Mutating a minibinder against a bacterial transcriptional regulator

The binder covered a surface of this bacterial transcriptional regulator made of short helical stretches, adjoining strands and a proline-bearing loop, where hydrophobic side chains lay among serines and basic residues. All structures and effects described here came from structure prediction, not measurement, and real binding may differ.

Target sequence: MPSSKDNPVSEPAHCPVRTTLALIGGKHKAFILWNLFDGTKRFSQLQKAVPQANAKMLSQQLKELERDGLISRKAYAVVPPKVEYSLTDLGKSLKPVLSCVYEWGTSYLQSRGISPDCSMQPLDEKSEQTSGSACCCGHHPVHPEVDG

Starting binder, 94 residues: PSDNEIFIIGLAEDYDGNPYVANFVYQLMIRVYREAERRGLLKSPEKLRRIFRKHFPRVFAEFSRKGLLNISEREALRIGEEMLRRLIRVFQED

Here is the predicted structure of the unmutated complex.
């Protein structure tokens, strides 16, 4: 609804599911975050990693991620200007969430006979959060029959 | 920097291997962008080309005179015209 509430599904303003989807559910936000898990990137590196986003959309998505505290921007006083983007600690904490989304989506596509076609690479193997069954959602099956 | 000025920075990053060319690209295109933005002309390819034609010789001469550019005028123009095409495309895609 385009009212002063601006709440499209008429739910309470602070629903955790709505909040999380609003933070990462933009056209390219998950892809941007995914590409920052392995380190700092410059704008042109993110353009190459998310080619489906034109430069205007990429810039807007980065601004929103920065506003929401998920990434930080560092500008260097050099010529030409140099700008780098990195995950904040809050942004890094989304790694298990995005891993769970990736695994669920992979299983869903496979169950429908569709080969996944995604520019995101599986997250690196570390001793903390892996691509295993221990995702934040706690119910992601790792088998070919997906009910959802 | 604004969302669109970051795009101009991104154009220069394509030439990071040659700091002279990278700086030239940035200075040329930021002047074109800022004039077009100030005049409300970013969505007019013809006006962008006119603004580019105004700035290119000035920036090229400035850089050449100061020894800040190690490519020919023909090559600098080719690069500048490619950057202009990318700028036009960004604002035509709405």
């Amino acid at each position: 609804m385009p009212s002063s509430k601006d709440n499209p599904v008429s739910e309470p303003a602070h629903c955790p599911v709505r909040t999380t989807l609003a933070l990462i559910g933009g056209k390219h936000k998950a892809f941007i975050l995914w590409n920052l898990f392995d380190g700092t990137k410059r704008f042109s590196q993110l353009q190459k990693a998310v080619p489906q986003a034109n430069a205007k959309m990429l810039s807007q998505q980065l601004k929103e991620l920065e506003r929401d505290g998920l990434i930080s921007r560092k500008a260097y006083a050099v010529v030409p200007p140099k700008v780098e983007y990195s995950l904040t600690d809050l942004g890094k904490s989304l790694k298990p969430v995005l891993s769970c989304v990736y695994e669920w989506g992979t299983s869903y596509l496979q169950s429908r006979g569709i080969s996944p076609d995604c520019s995101m690479q599986p997250l690196d193997e570390k001793s903390e959060q892996t691509s295993g069954s221990a995702c934040c959602c706690g119910h992601h099956p790792v088998h070919p029959e997906v009910d959802g | 920097p604004s969302d669109n000025e970051i795009f101009i920075i991104g154009l220069a990053e394509d030439y990071d291997g040659n700091p002279y060319v990278a700086n030239f690209v940035y200075q040329l295109m930021i002047r074109v962008y800022r004039e077009a933005e100030r005049r409300g002309l970013l969505k007019s390819p013809e006006k962008l080309r006119r603004i580019f034609r105004k700035h290119f010789p000035r920036v090229f001469a400035e850089f050449s005179r100061k020894g800040l550019l190690n490519i020919s005028e023909r090559e600098a123009l080719r690069i500048g015209e490619e950057m202009l095409r990318r700028l036009i495309r960004v604002f035509q895609e709405d």

At the start, the binder's first helix placed D3 at target S59, I6 at target F43, F7 at target A55, I9 at target P81 and E13 at target R42 and S44. Binder D16 also paired with R42, binder Y26 lay against target P80 and P81, and binder E93 hydrogen-bonded to target N54. Every mutation below was in the binder, and each trial was compared with the parent sequence, the best design up to that point.

In trial 1, Y26N was predicted to weaken the interaction greatly. The tyrosine, in helix 2, had rested against target P80 and P81, and the variant could not be placed reliably. Aromatic rings stack well on proline, and a small amide probably could not replace that surface.

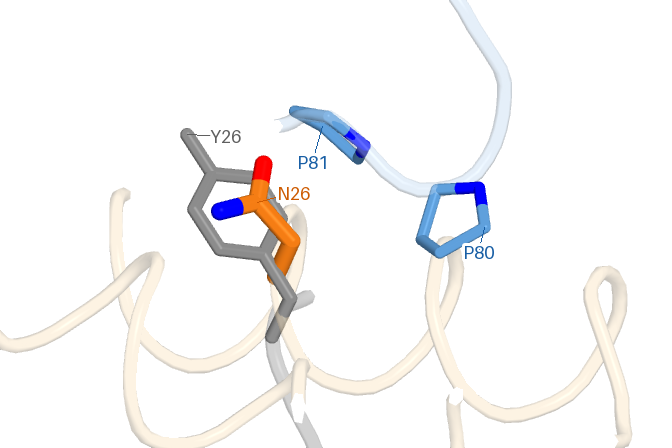
Y26N beside target P80 and P81, with the old side chain gray, the new one orange and target residues blue. These views use one predicted model apiece and draw its polar contacts as dashes; the text follows the consensus of the predictions, so the two can differ.

Trial 2, E13F, seemed to hurt predicted binding badly. The glutamate had formed a salt bridge with target R42 and hydrogen bonds to the side chain and backbone of S44. Phenylalanine can do neither, which may explain why no dependable complex emerged.

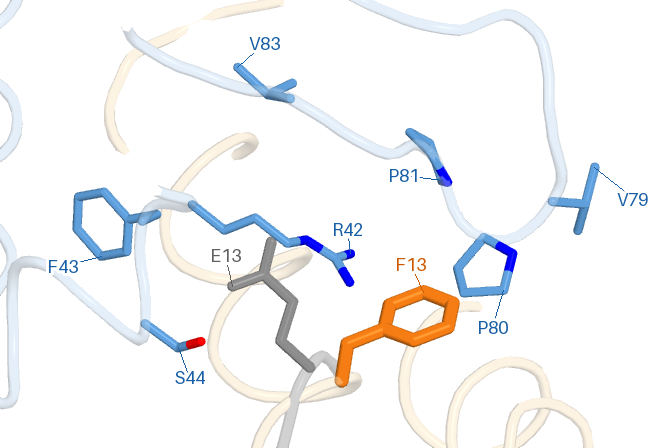
E13F laid onto the parent's pose near target R42, F43 and S44.

Predicted affinity after F7H, I9L and Y26T in trial 3 was sharply reduced, and the binding mode became uncertain. Hydrophobic contacts with target A55, P81 and the proline pair, respectively, were all altered at once. Losing the ring at 26 echoed trial 1, but the blame could not be divided.

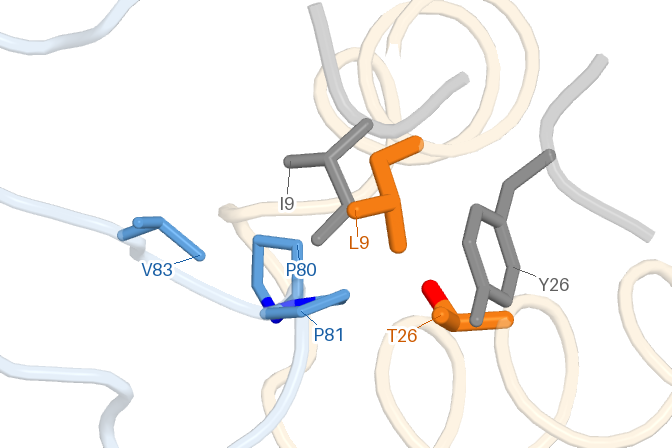
I9L and Y26T near target P80, P81 and V83.

With I6Q, E93T and D94E, the trial 4 variant was expected to bind more weakly than the parent sequence. Its placement was unreliable. Glutamine put a polar group where I6 had met target F43, and threonine shortened the residue bonded to target N54; either could have mattered. D94 had only grazed target K56.

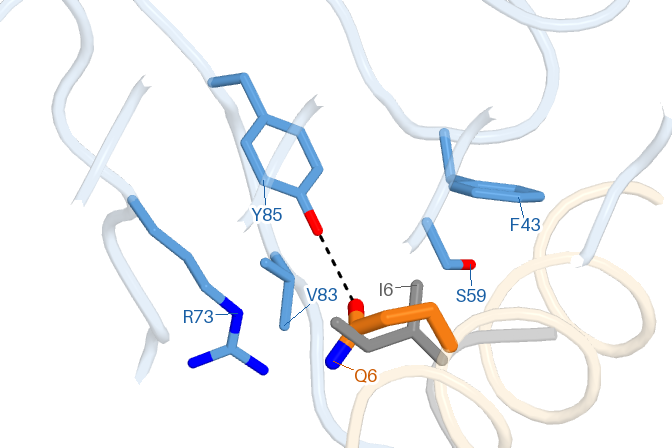
I6Q near target F43, R73 and V83.

In trial 5, E13R, V90T and D94N greatly weakened the modelled interaction, leaving no trustworthy pose. V90, in helix 4, and the terminal D94 had only brushed the target around K56. Arginine at 13, which would face target R42 with a like charge, was the likeliest cause.

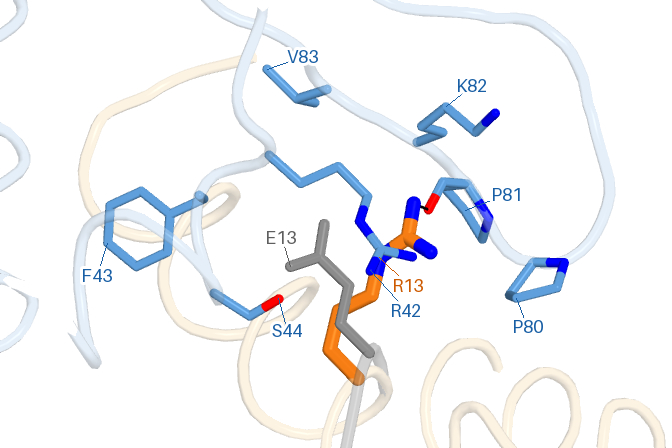
E13R near target R42, F43 and S44.

Trial 6 combined E13R, D14E and N23A, which appeared very harmful to predicted binding. Again the complex was uncertain. D14 had been marginal to target S44, and N23 to target V79 and P80, so suspicion fell on the shared charge reversal.

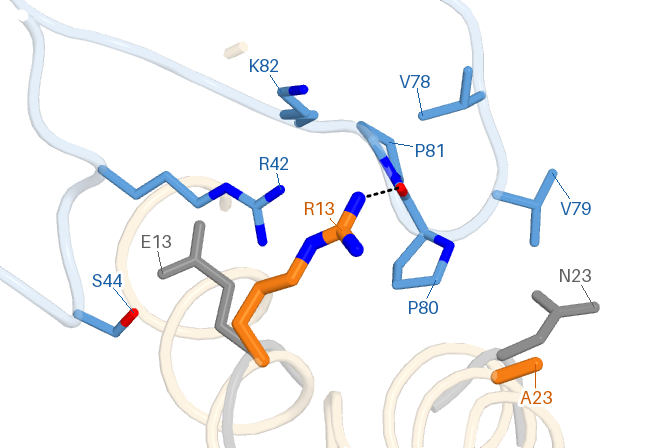
E13R and N23A near target R42, S44, V79 and P80.

Computed affinity after E13R alone, in trial 7, fell steeply. No reliable arrangement replaced the glutamate's bonds to target R42 and S44. This mutation was therefore enough to account for the previous two results, though it did not clear their other mutations.

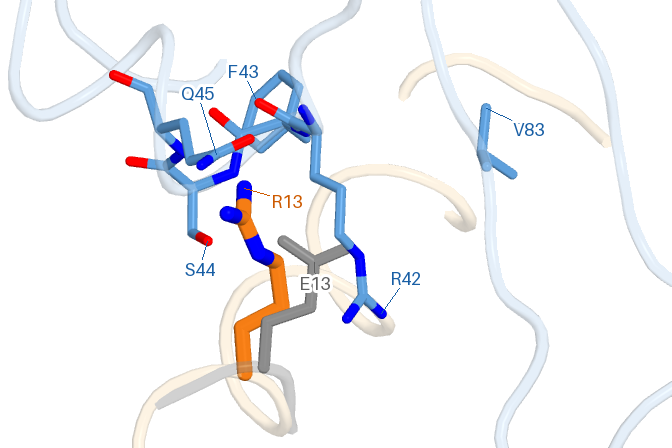
E13R laid onto the parent's pose near target R42 and S44.

One would expect the I6L, E93R and D94L variant of trial 8 to bind more weakly. It had no well-defined pose. Leucine kept the hydrophobicity facing target F43 but changed its shape, while the tail lost its acids and gained an arginine near target N54 and K56. Either shape or charge could have been responsible.

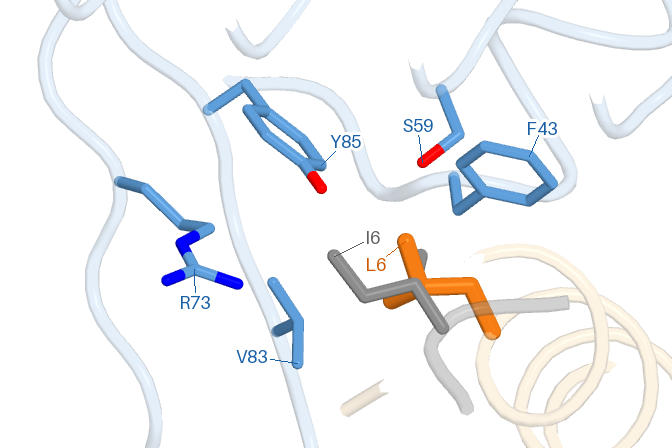
I6L near target F43, R73 and V83.

In trial 9, F7I, Y26E and E93M left the predicted interaction much weaker and the binder's position unresolved. The rings facing target A55 and the prolines were gone, as was the side chain bonded to target N54. Glutamate seemed a poor partner for proline, although it was not tested alone.

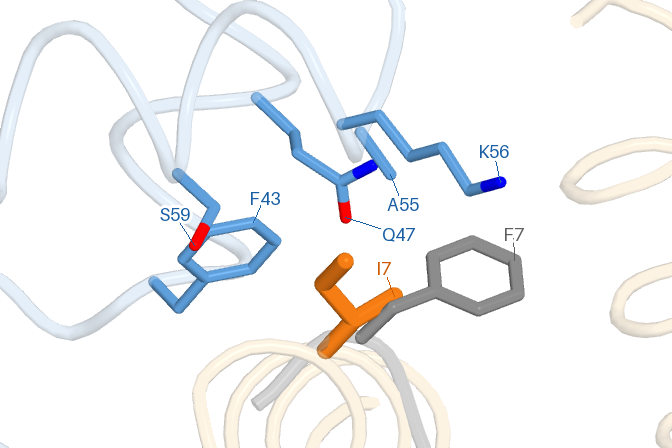
F7I near target F43, A55 and K56.

D3A, D16P and V90T, in trial 10, seemed to hurt modelled binding, with no credible complex to inspect. Alanine could not keep the side-chain hydrogen bond to target S59, nor proline the salt bridge to target R42. Those losses were more plausible causes than the change at the lightly engaged V90.

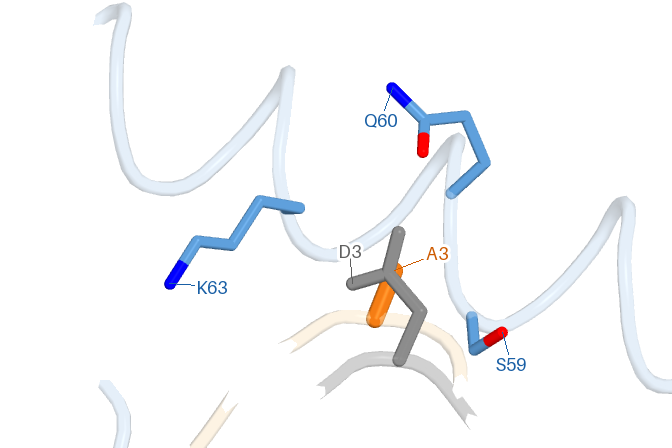
D3A near target S59, Q60 and K63.

Predicted affinity after G10T, Y26F and Q27K in trial 11 was reduced, and the pose was doubtful. G10 had sat just within reach of target F43 and S44, where a branched threonine might crowd the interface. Phenylalanine kept the ring at 26 without its hydroxyl, and Q27 had only skimmed target V79. No single cause could be assigned.

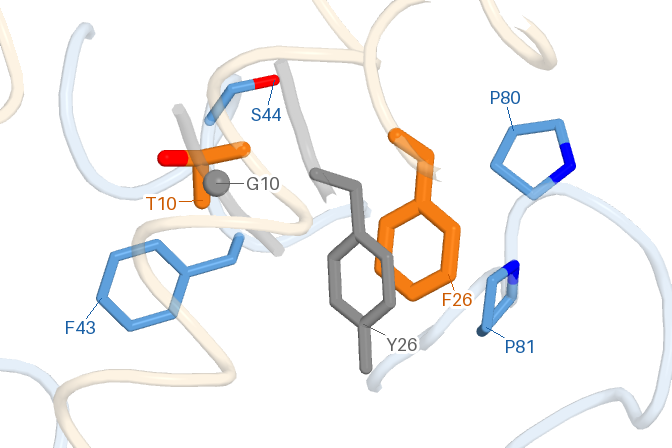
Y26F and G10T near target F43, S44, P80 and P81.

The G17D variant of trial 12 was expected to bind far more tightly, and it became the parent sequence. Neither residue at this loop position made steady contact with the target. Elsewhere, binder I6 gained target V83 and binder F7 gained target F43 and K56, while D3 loosened against target S59 and E93 lost its bond to target N54. Aspartate may have restrained the loop or complemented the target's basic surface from a distance, but the contacts did not establish why it helped.

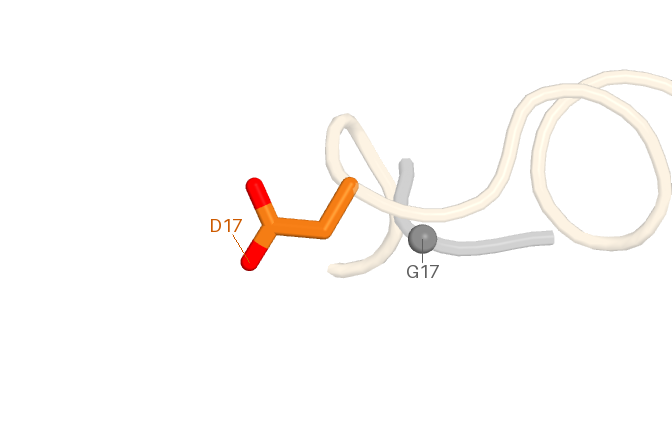
G17D, with no target residue close enough to be drawn.

In trial 13, A22F, E82K and V90W strengthened the predicted interaction, and all were carried forward. F22 settled against target P80, which alanine had hardly reached. W90 kept the contacts V90 by then made with target A55 and K56, extended to S59 and added a backbone hydrogen bond with K56. Binder position 82 stayed off the interface. Binder P1 and I6 gained target A75 and R73, respectively, while F7 lost target F43, K56 and S59. The larger rings plausibly covered more surface, but neither had been isolated.

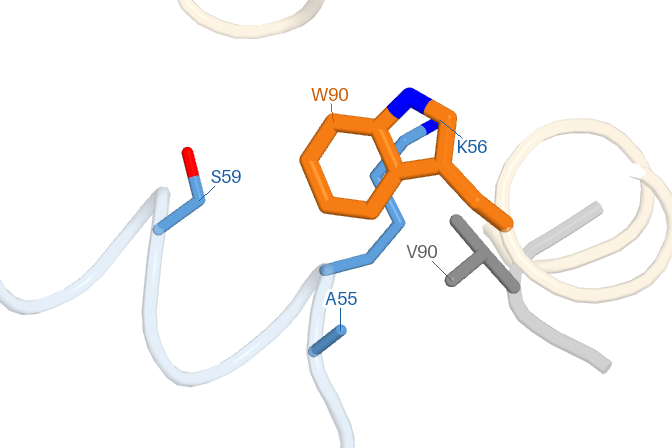
V90W near target A55, K56 and S59.

Trial 14, the reversion F22A, seemed to make little difference to predicted binding, and the parent sequence kept F22. Alanine largely withdrew from target P80, but binder Y26 took up that contact. The preceding gain therefore probably came from W90 or K82, with the contacts pointing toward the tryptophan.

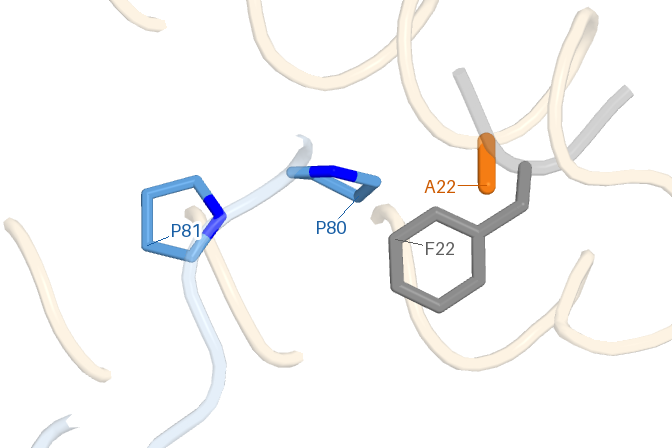
F22A near target P80 and P81.

Computed affinity after F7R in trial 15 dropped heavily, and the binder could not be docked with confidence. The phenylalanine had covered target A55. Arginine brought a charge to that nonpolar contact, close to target K56, suggesting that the ring mattered even with W90 present.

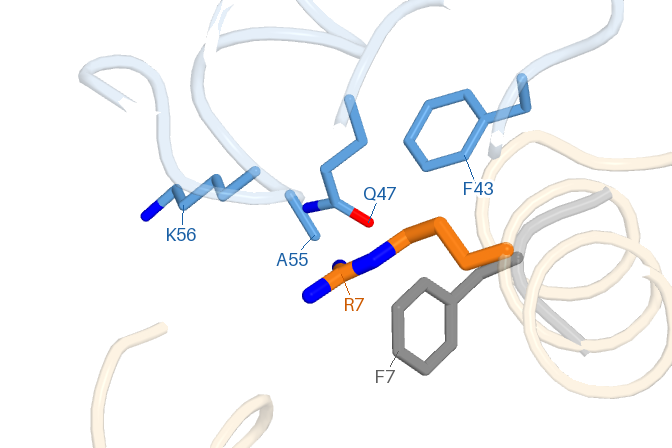
F7R near target F43, Q47, A55 and K56.

One would expect the E13D variant of trial 16 to bind much more weakly. Aspartate still touched target R42 and S44 and even made a salt bridge with R42, which E13 lacked in this parent sequence. However, it lost the hydrogen bonds to S44. Negative charge alone was apparently insufficient without glutamate's extra reach.

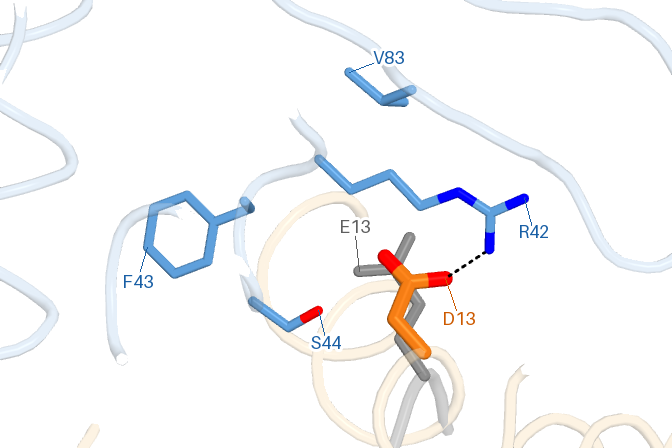
E13D near target R42, F43 and S44.

In trial 17, G10A, E81K and E93D strengthened the modelled interaction and entered the parent sequence. The new methyl group at 10 nestled against target F43 and S44, where glycine had only grazed S44. D93 gave up the glutamate's contact with target N54, stayed against K56 and gained a backbone hydrogen bond with it. Binder position 81 made no steady contact, and E13 lost its bond to the target's S44 backbone while keeping the one to the side chain. Filling a small gap was a plausible benefit, though the mutations were not separated.

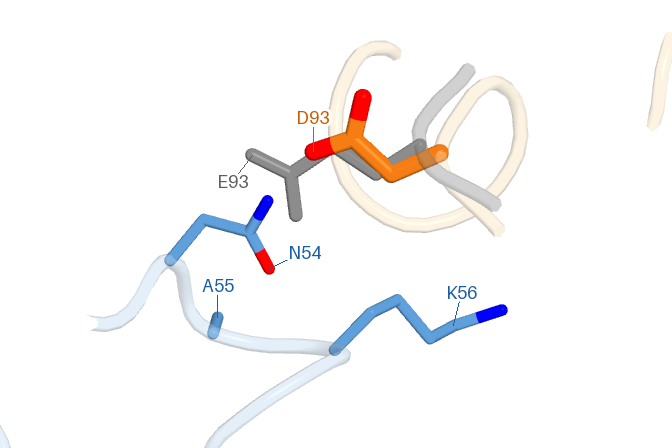
E93D near target N54, A55 and K56.

Trial 18, with I6E, D16L and D93N, seemed to damage predicted binding severely and gave no reliable pose. Glutamate put a charge where I6 had fitted among target F43, R73 and V83. Leucine removed the salt bridge to target R42, and asparagine neutralized the acid beside target K56. Any of these could have contributed.

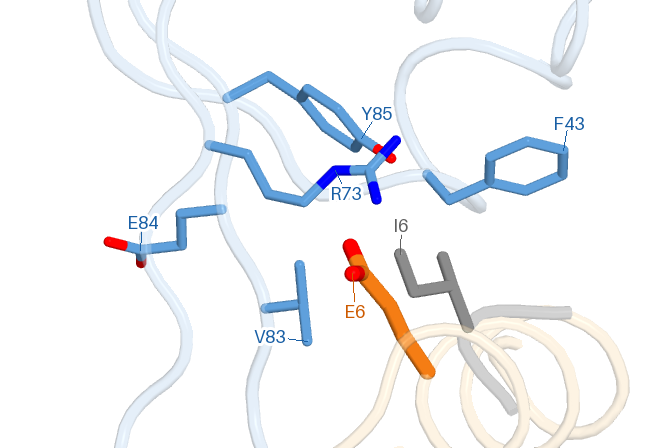
I6E laid onto the parent's pose near target F43, R73 and V83.

The best design overall came from trial 17 and carried G10A, G17D, A22F, E81K, E82K, V90W and E93D. Its interface was confidently modelled, and it was predicted to bind far better than the start.

Final sequence: PSDNEIFIIALAEDYDDNPYVFNFVYQLMIRVYREAERRGLLKSPEKLRRIFRKHFPRVFAEFSRKGLLNISEREALRIGKKMLRRLIRWFQDD

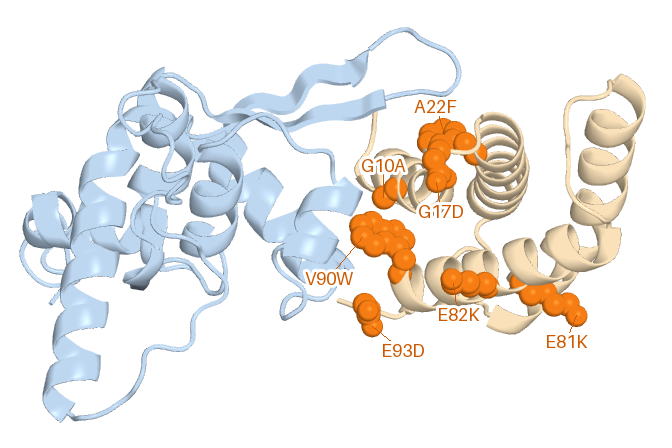
The final complex, with the target pale blue, the binder pale orange and side chains that differ from the start as orange spheres.

For this target, the predictions favored a first helix carrying glutamate at 13, long enough to hydrogen-bond target S44 beside R42, and phenylalanine at 7 over target A55. Tyrosine at 26 suited the target's proline loop, whereas the ring at 22 was dispensable. Aspartate at 17 was strongly favored despite making no steady contact.

Less firmly, because the evidence came from combined mutations, they favored isoleucine at 6 against target F43 and V83, isoleucine at 9 against target P81, alanine at 10, and tryptophan at 90 across target A55, K56 and S59. Acids suited the basic rim, with binder D3 finally paired with target K63 and R73, D16 with target R42, and D93 beside target K56. The clearest things to avoid were a shorter, aromatic or positive residue at 13, arginine at 7, and a small polar residue at 26.